Q: How can an antibody grip a helical surface where acidic and basic side chains crowd around tyrosines, a short loop and a hydrophobic patch? That is the problem posed by phosphoribosyl-ATP pyrophosphatase from Saccharolobus islandicus.

The target sequence is: MSNEIVDKLYKVILDRIEKRPTGSYTAEIVNKGKAYVARKVGEESVETIVASLAENKERFISEVADLIYHLLVLMALEGVTPDDIYRELERRRK

The starting Fv is: VH: EVQLVQSGAEVKKPGASVKVSCKASGYTSTKIATHWVRQAPGQGLEWIGYITPYTGRTTYRRKFQGRVTMTADTSTSTVYMELSSLRSEDTAVYYCARPPRLFSTVSYWGQGTLVTVSS VL: DVQVTQSPSSLSASVGDRVTITCRSSQSIDPSSFGNSLSWYLHKPGKAPQLLIYETSNRASGVPDRFSGSGSGTDFTLTISSLQPEDFATYYCQQQYDLLLTFGQGTKVEIK

Predicted starting complex, target first:
């Protein structure tokens, strides 16, 4: 996973939150509210677990990507960037 | 992998309504929109709109505003498209289609439903 | 609002010919934006449309390598390097802005 692609996705998410264009999936879920997005992060976590335990690698990769995407949307609504997360993980190194 | 199975052919009179169903089997995510596309005889593919079952959001092409209604029954993995005030030019094969994942284009297609509007 | 125009509307060709179909969108397509892309479909009477090319140049699963796509901005091309008997069909380009889809009017490829 490249930090570059996550950063690009996050910037797209910010644009969709700002502009709220018709036909944007991101805008659809953001318009439902932060609590709705937070619930969807939980749901994607369950889908990821199911894919790991009962499905296959292709499905697992897909559900992890969906989880990351929805988590990035929730982060954007919290004012948290991917870099904030990278810095926290870096802080935890010895 | 997803399979889309549509309801059977319909013959309708002008002014009537038609409701076409599209049932998904295999992995079916409510976050993935179902699109409807039609092809009238001698014409190209025409996008009608989409429904995202997860959000309940629908968006219709302007030409169909006020005549089309899309609904979803998540318990049966079925999407419906209803077209009202039928005219002869609404005679077409109607397809449902879905992308495999978010931000992808449609790649799974139903077998098509012929709707014939005749006086 | 978005208009997508294909050229030509129809063409006649023989097996083995190189075929080129062009597609022009009224709005520029930024490939770095998620869900904004140009795709190509094959459609035969009595069958559902079949995805050939997605995101300008990627072949869909099972699509032979004689099909290729290229382009950027507003101008895109589908090329069939050596036409086969099964390739006589109508081809559509399709522009996507996330969940908003627009199809070109189609290009019918016929036996000469």
């Amino acid at each position: 996973m490249s930090n570059e692609i996550v950063d690009k996705l996050y910037k797209v998410i910010l644009d969709r939150i700002e502009k709220r264009p018709t036909g944007s999936y991101t805008a659809e879920i953001v318009n439902k509210g932060k609590a709705y997005v937070a619930r969807k992060v939980g749901e994607e976590s369950v889908e990821t677990i199911v894919a790991s335990l009962a499905e296959n690698k292709e499905r697992f990769i897909s559900e992890v990507a969906d989880l990351i995407y929805h988590l990035l949307v929730l982060m954007a609504l919290e004012g948290v960037t991917p870099d904030d997360i990278y810095r926290e993980l870096e802080r935890r190194r010895k | 992998e997803v399979q889309l199975v549509q309801s059977g052919a319909e013959v309708k009179k002008p002014g009537a309504s038609v409701k076409v169903s599209c049932k998904a089997s295999g992995y079916t995510s409510t976050k993935i929109a179902t699109h409807w596309v039609r092809q009238a005889p001698g014409q190209g593919l025409e996008w009608i709109g989409y429904i995202t079952p997860y959000t309940g959001r629908t968006t219709y092409r302007r030409k169909f505003q006020g005549r089309v209604t899309m609904t979803a029954d998540t318990s049966t993995s079925t999407v419906y498209m209803e077209l009202s005030s039928l005219r002869s030019e609404d005679t077409a094969v109607y397809y449902c289609a879905r992308p495999p994942r978010l931000f992808s284009t449609v790649s799974y297609w139903g077998q098509g439903t012929l709707v014939t509007v005749s006086s | 609002d978005v208009q997508v125009t294909q050229s030509p509307s129809s063409l006649s060709a023989s097996v083995g010919d190189r075929v080129t179909i062009t597609c022009r969108s009224s709005q520029s397509i930024d490939p770095s934006s998620f869900g904004n892309s140009l795709s190509w479909y094959l459609h035969k009477p009595g069958k559902a449309p079949q995805l050939l090319i997605y995101e300008t140049s990627n072949r869909a699963s099972g699509v032979p390598d004689r099909f290729s796509g290229s382009g950027s901005g507003t101008d895109f091309t589908l090329t069939i390097s050596s036409l086969q008997p099964e390739d006589f069909a109508t081809y559509y380009c399709q522009q996507q802005y996330d969940l908003l889809l627009t199809f070109g009017q189609g290009t019918k490829v016929e036996i000469k």

A: Substitutions let us examine it one side chain at a time. Every effect here rests on how a predicted interface scores, so structures and outcomes alike are computed rather than measured. Binder residues are marked VH or VL, and numbering runs sequentially along each chain. Each trial is compared with the parent, the best design so far.

Q: What does VL F34V do?

A: VL F34, in CDR-L1, lies against target I5, K8, L9 and V12. Valine scores far below the parent and leaves no reliable binding pose. It is probably too short to cover this largely hydrophobic helix face.

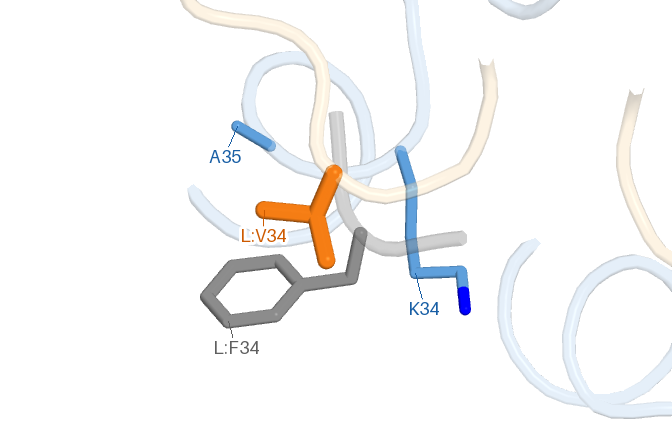
VL F34V near target K34 and A35, with the parent overlaid on the new pose, the old side chain gray, the new one orange and target residues blue. These views use one predicted model apiece and draw its polar contacts as dashes; the description keeps to bonds found in a majority of the models.

Q: And VH F103M?

A: This CDR-H3 phenylalanine touches target Y69. Methionine is predicted to be strongly deleterious, and the complex becomes uncertain. A flexible chain may be a poor substitute for contact between aromatic rings.

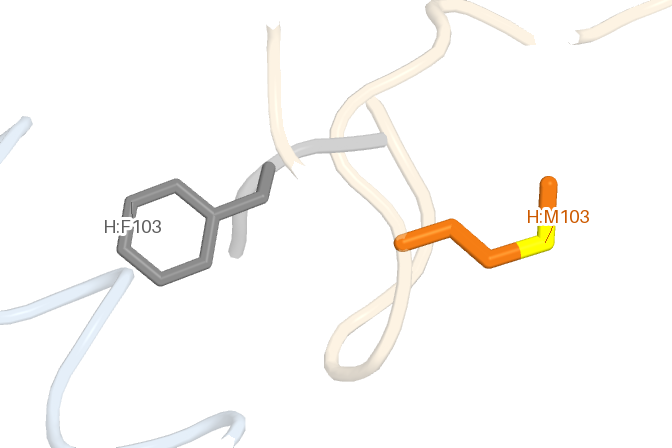
Close-up of VH F103M, with the parent overlaid on the new pose.

Q: What about VL D98Y, in CDR-L3?

A: The aspartate meets target G23 and S24 and hydrogen-bonds to the backbone of Y25. Tyrosine underperforms badly in silico, with no dependable placement of the Fv. Its ring presumably cannot reproduce that close polar fit.

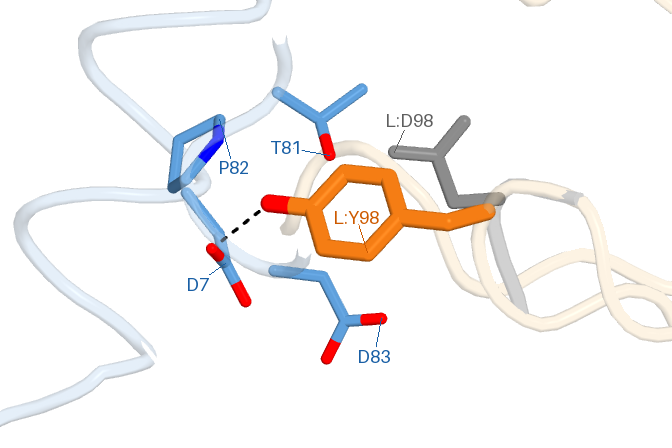
VL D98Y with target D7, T81, P82 and D83, the parent superposed on the new pose.

Q: How does VL L100S fare?

A: VL L100 rests on G23 in the target's loop. Serine is expected to reduce affinity sharply. Its contacts cannot be assigned with confidence, but a small polar group likely gives up useful nonpolar cover over the glycine.

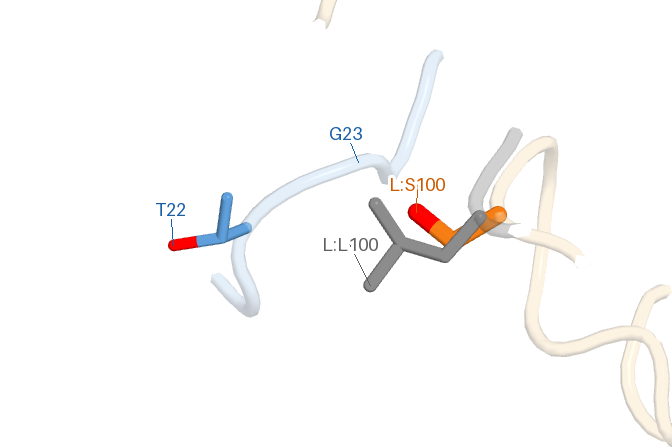
VL L100S beside target T22 and G23.

Q: What happens with VH L102V?

A: This CDR-H3 leucine contacts target Y25 and Y69. Valine is far inferior by the score, and its pose is unreliable. Being shorter and branched nearer the backbone, it may fail to reach both rings.

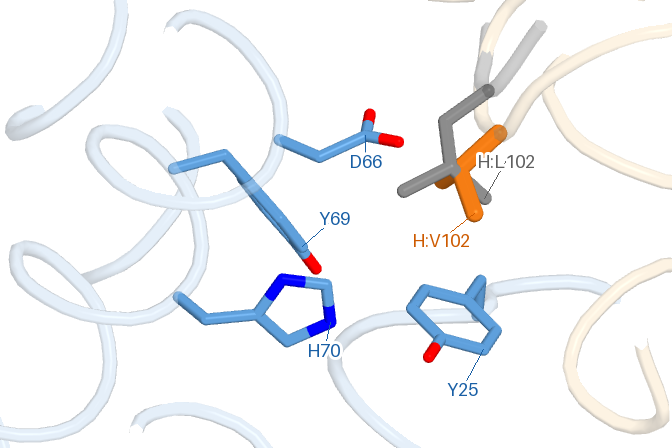
VH L102V with target Y25, D66, Y69 and H70.

Q: And VL F34L?

A: This again replaces the ring lying on target I5, K8, L9 and V12. Leucine scores far below the parent, without a trustworthy pose. Taken with valine, that suggests the patch needs a broad, flat side chain as well as a hydrophobic one.

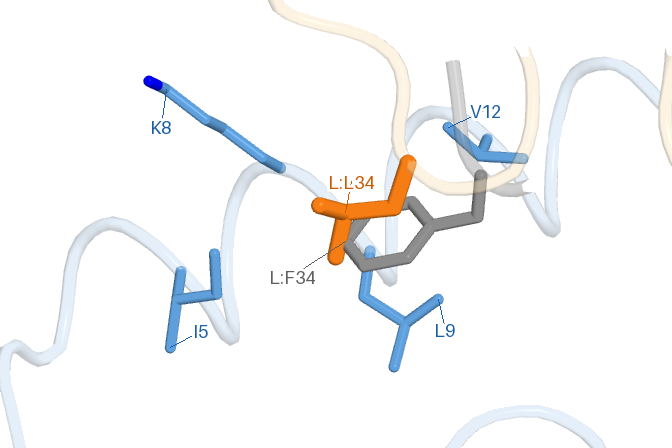
VL F34L with target I5, K8, L9 and V12.

Q: What about VH L102Y?

A: Here tyrosine replaces the leucine touching target Y25 and Y69, and it is predicted to be highly deleterious. No well-defined complex emerges. Since valine also fares poorly, the space seems to accept only a narrow range of shapes.

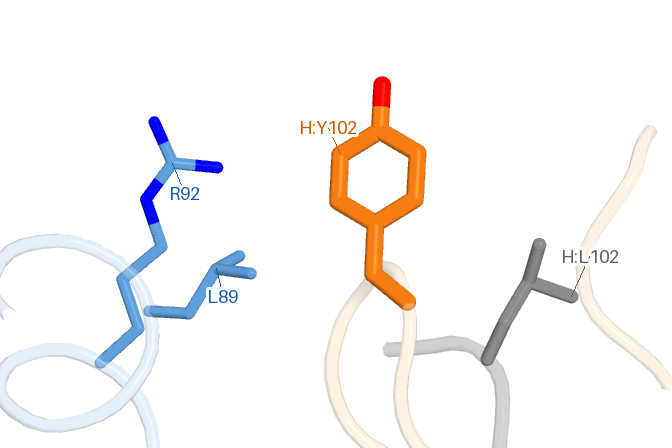
VH L102Y with target L89 and R92, the parent superposed on the new pose.

Q: What does VL N36Q change?

A: The CDR-L1 asparagine only grazes target R16, and the substitution is predicted to be neutral. Glutamine holds no consistent contact, while VL S33 gains a hydrogen bond to target R16. The position appears peripheral, and the parent is kept.

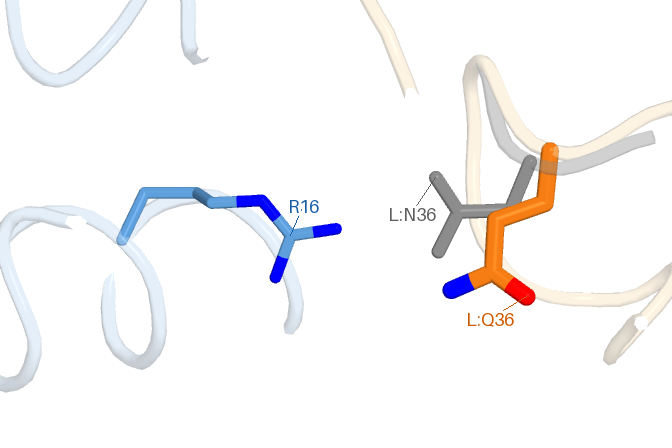
VL N36Q and target R16.

Q: How about VH T55I, in CDR-H2?

A: The threonine hydrogen-bonds to target E28 and touches both E28 and Y36. Isoleucine scores about level with the parent. It loses the hydrogen bond and leans on target K32 and Y36, so nonpolar contact may offset the loss. It is not carried forward.

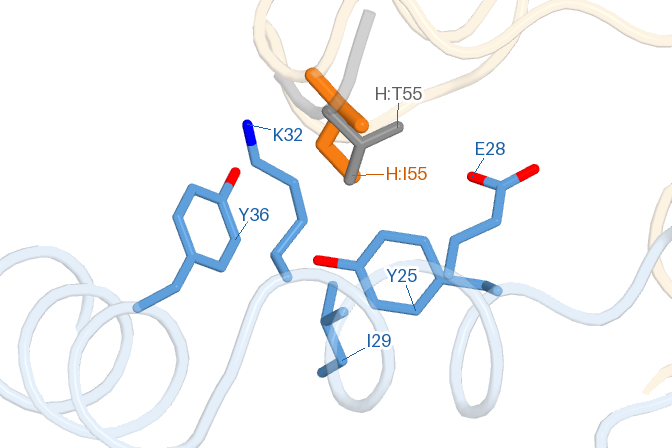
VH T55I among target Y25, E28, I29, K32 and Y36.

Q: And VH T55K?

A: Replacing that same threonine, next to target E28 and Y36, with lysine is expected to reduce affinity greatly. The pose is too uncertain to interpret. A long cation may sit poorly near target K32, where compact, uncharged side chains are tolerated.

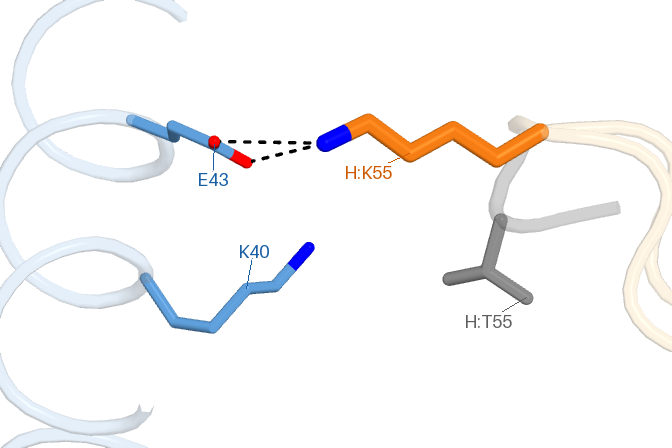
VH T55K with target K40 and E43, the parent overlaid on the new pose.

Q: What is the effect of VH R57A?

A: This CDR-H2 arginine lies against target E28 without forming a salt bridge. Alanine outperforms it in silico, and the variant becomes the parent. Alanine still touches target E28, so the contacts do not explain the gain. Possibly the long, charged side chain costs more to confine than it returns.

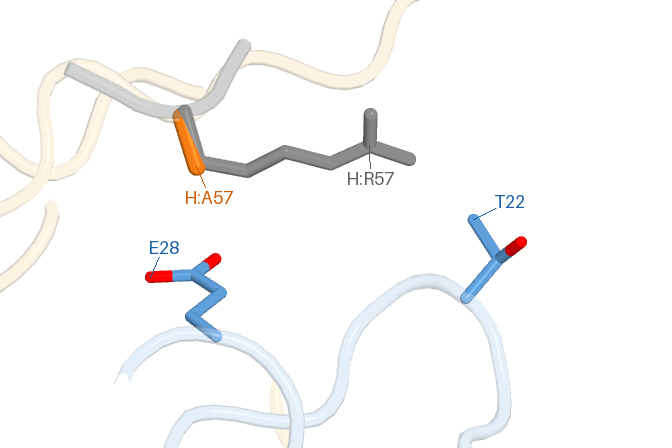
VH R57A with target T22 and E28.

Q: What about VH K31Y, in CDR-H1?

A: In the current parent, the lysine forms salt bridges with target E44, E47 and D66, and touches Y25 and the like-charged K40. Tyrosine scores below it. The ring keeps similar neighbours and hydrogen-bonds to target E44 and D66, but the salt bridges vanish. This acidic cluster probably prefers a positive partner.

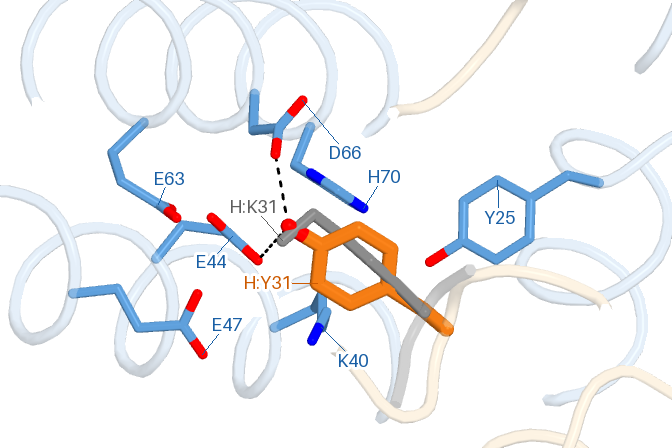
VH K31Y with target Y25, K40, E44, E47, E63, D66 and H70.

Q: How does VH L102I compare?

A: The leucine against target Y25 and Y69 gives way to its isomer, which is inferior by the score. Isoleucine touches both tyrosines, so the contacts offer no simple explanation. Alongside valine and tyrosine, it suggests that leucine's particular length and branching matter.

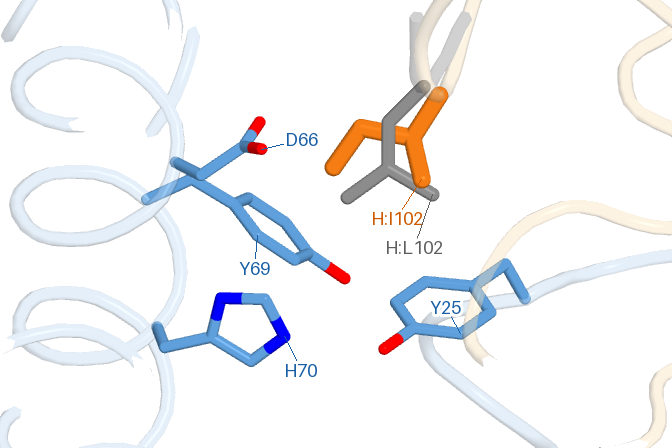
VH L102I with target Y25, D66, Y69 and H70.

Q: And VL L99Y?

A: This CDR-L3 leucine nestles against target G23 and Y25, with a main-chain hydrogen bond to the G23 backbone. Tyrosine is predicted to be strongly deleterious. Those interactions all persist, leaving the cause unclear. Contacts shift around VH K31, Y50 and Y54, so the larger ring may alter how the whole Fv sits.

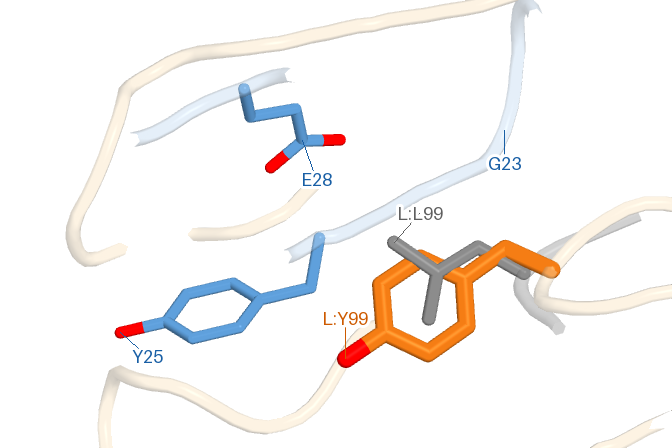
VL L99Y with target G23, Y25 and E28.

Q: What does VH K31R do?

A: The lysine pairs with target E44, E47 and D66. Arginine underperforms it in silico. It still makes salt bridges, now with target E44, E63 and D66, while VH Y54 and T55 lose some contacts. Charge alone seems insufficient, and the bulkier group may disturb neighbouring CDR-H2.

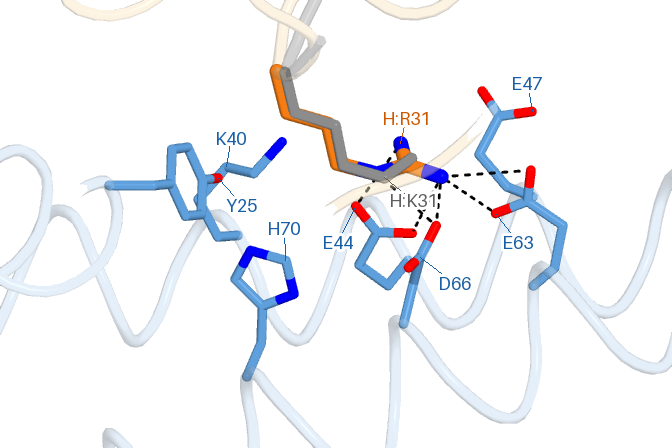
VH K31R with target Y25, K40, E44, E47, E63, D66 and H70.

Q: How about VH Y54D?

A: This CDR-H2 tyrosine contacts target Y36, K40 and E43, hydrogen-bonding to E43 and, through its own backbone, to Y36. Aspartate is expected to enhance affinity and joins VH R57A in the parent. It keeps the backbone bond, adds a hydrogen bond to target Y36 and forms a salt bridge with K40, which is no longer close to VH K31. Better charge pairing likely outweighs having target E43 nearby.

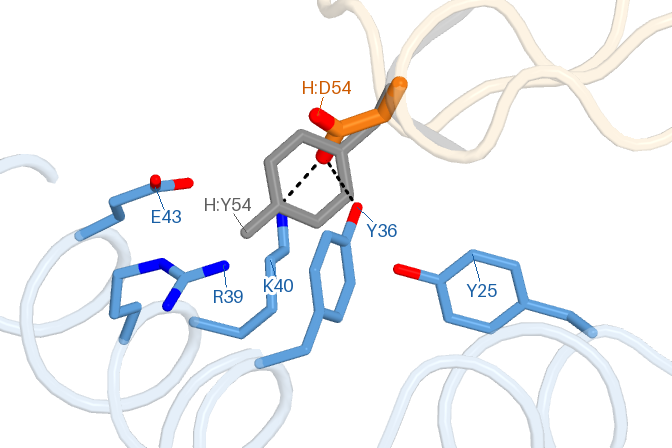
VH Y54D with target Y25, Y36, R39, K40 and E43.

Q: And VL S32D?

A: This CDR-L1 serine has no persistent contact with the target. Aspartate scores slightly above the parent and is retained. It reaches target K8 and forms a salt bridge, whose benefit may be modest because water competes for exposed charges.

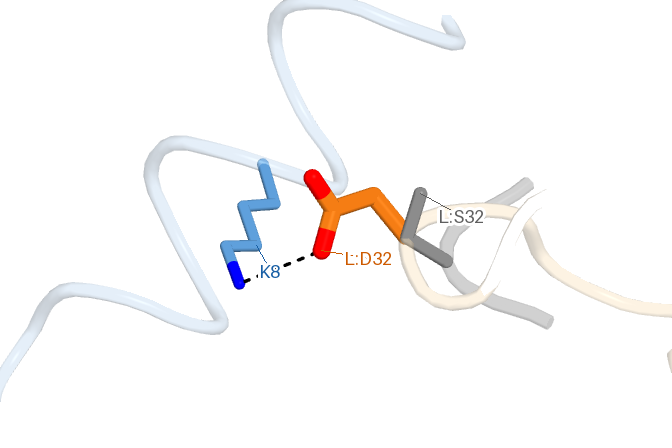
VL S32D and target K8.

Q: Which design comes out best overall?

A: The one carrying VH Y54D/R57A and VL S32D. It scores far above the start, and its interface is predicted with confidence.

Its sequence is: VH: EVQLVQSGAEVKKPGASVKVSCKASGYTSTKIATHWVRQAPGQGLEWIGYITPDTGATTYRRKFQGRVTMTADTSTSTVYMELSSLRSEDTAVYYCARPPRLFSTVSYWGQGTLVTVSS VL: DVQVTQSPSSLSASVGDRVTITCRSSQSIDPDSFGNSLSWYLHKPGKAPQLLIYETSNRASGVPDRFSGSGSGTDFTLTISSLQPEDFATYYCQQQYDLLLTFGQGTKVEIK

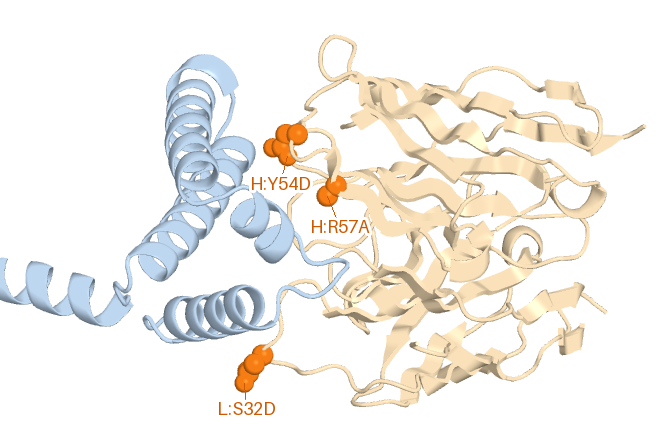
The whole final complex, with the target pale blue, the binder pale orange and the side chains that differ from the start as orange spheres.

Q: What does this target want from a binder?

A: The predictions favor closely fitted nonpolar contacts: phenylalanine at VL 34 over target I5, L9 and V12, phenylalanine at VH 103 against target Y69, and leucine at VH 102 against target Y25 and Y69. Along target G23 to Y25, they favor keeping VL D98, L99 and L100.

Around these, they favor matched charges: lysine at VH 31 for target E44 and D66, aspartate at VH 54 for target K40 and, more weakly, aspartate at VL 32 for target K8. Near target E28, compact and uncharged side chains do best, with threonine or isoleucine at VH 55 and alanine at VH 57.

They argue against long cations at those last two positions, flexible or smaller replacements for the phenylalanines, and tyrosine at VH 31, VH 102, VL 98 or VL 99. Even conservative substitutions, such as VH L102I and VH K31R, are expected to cost affinity.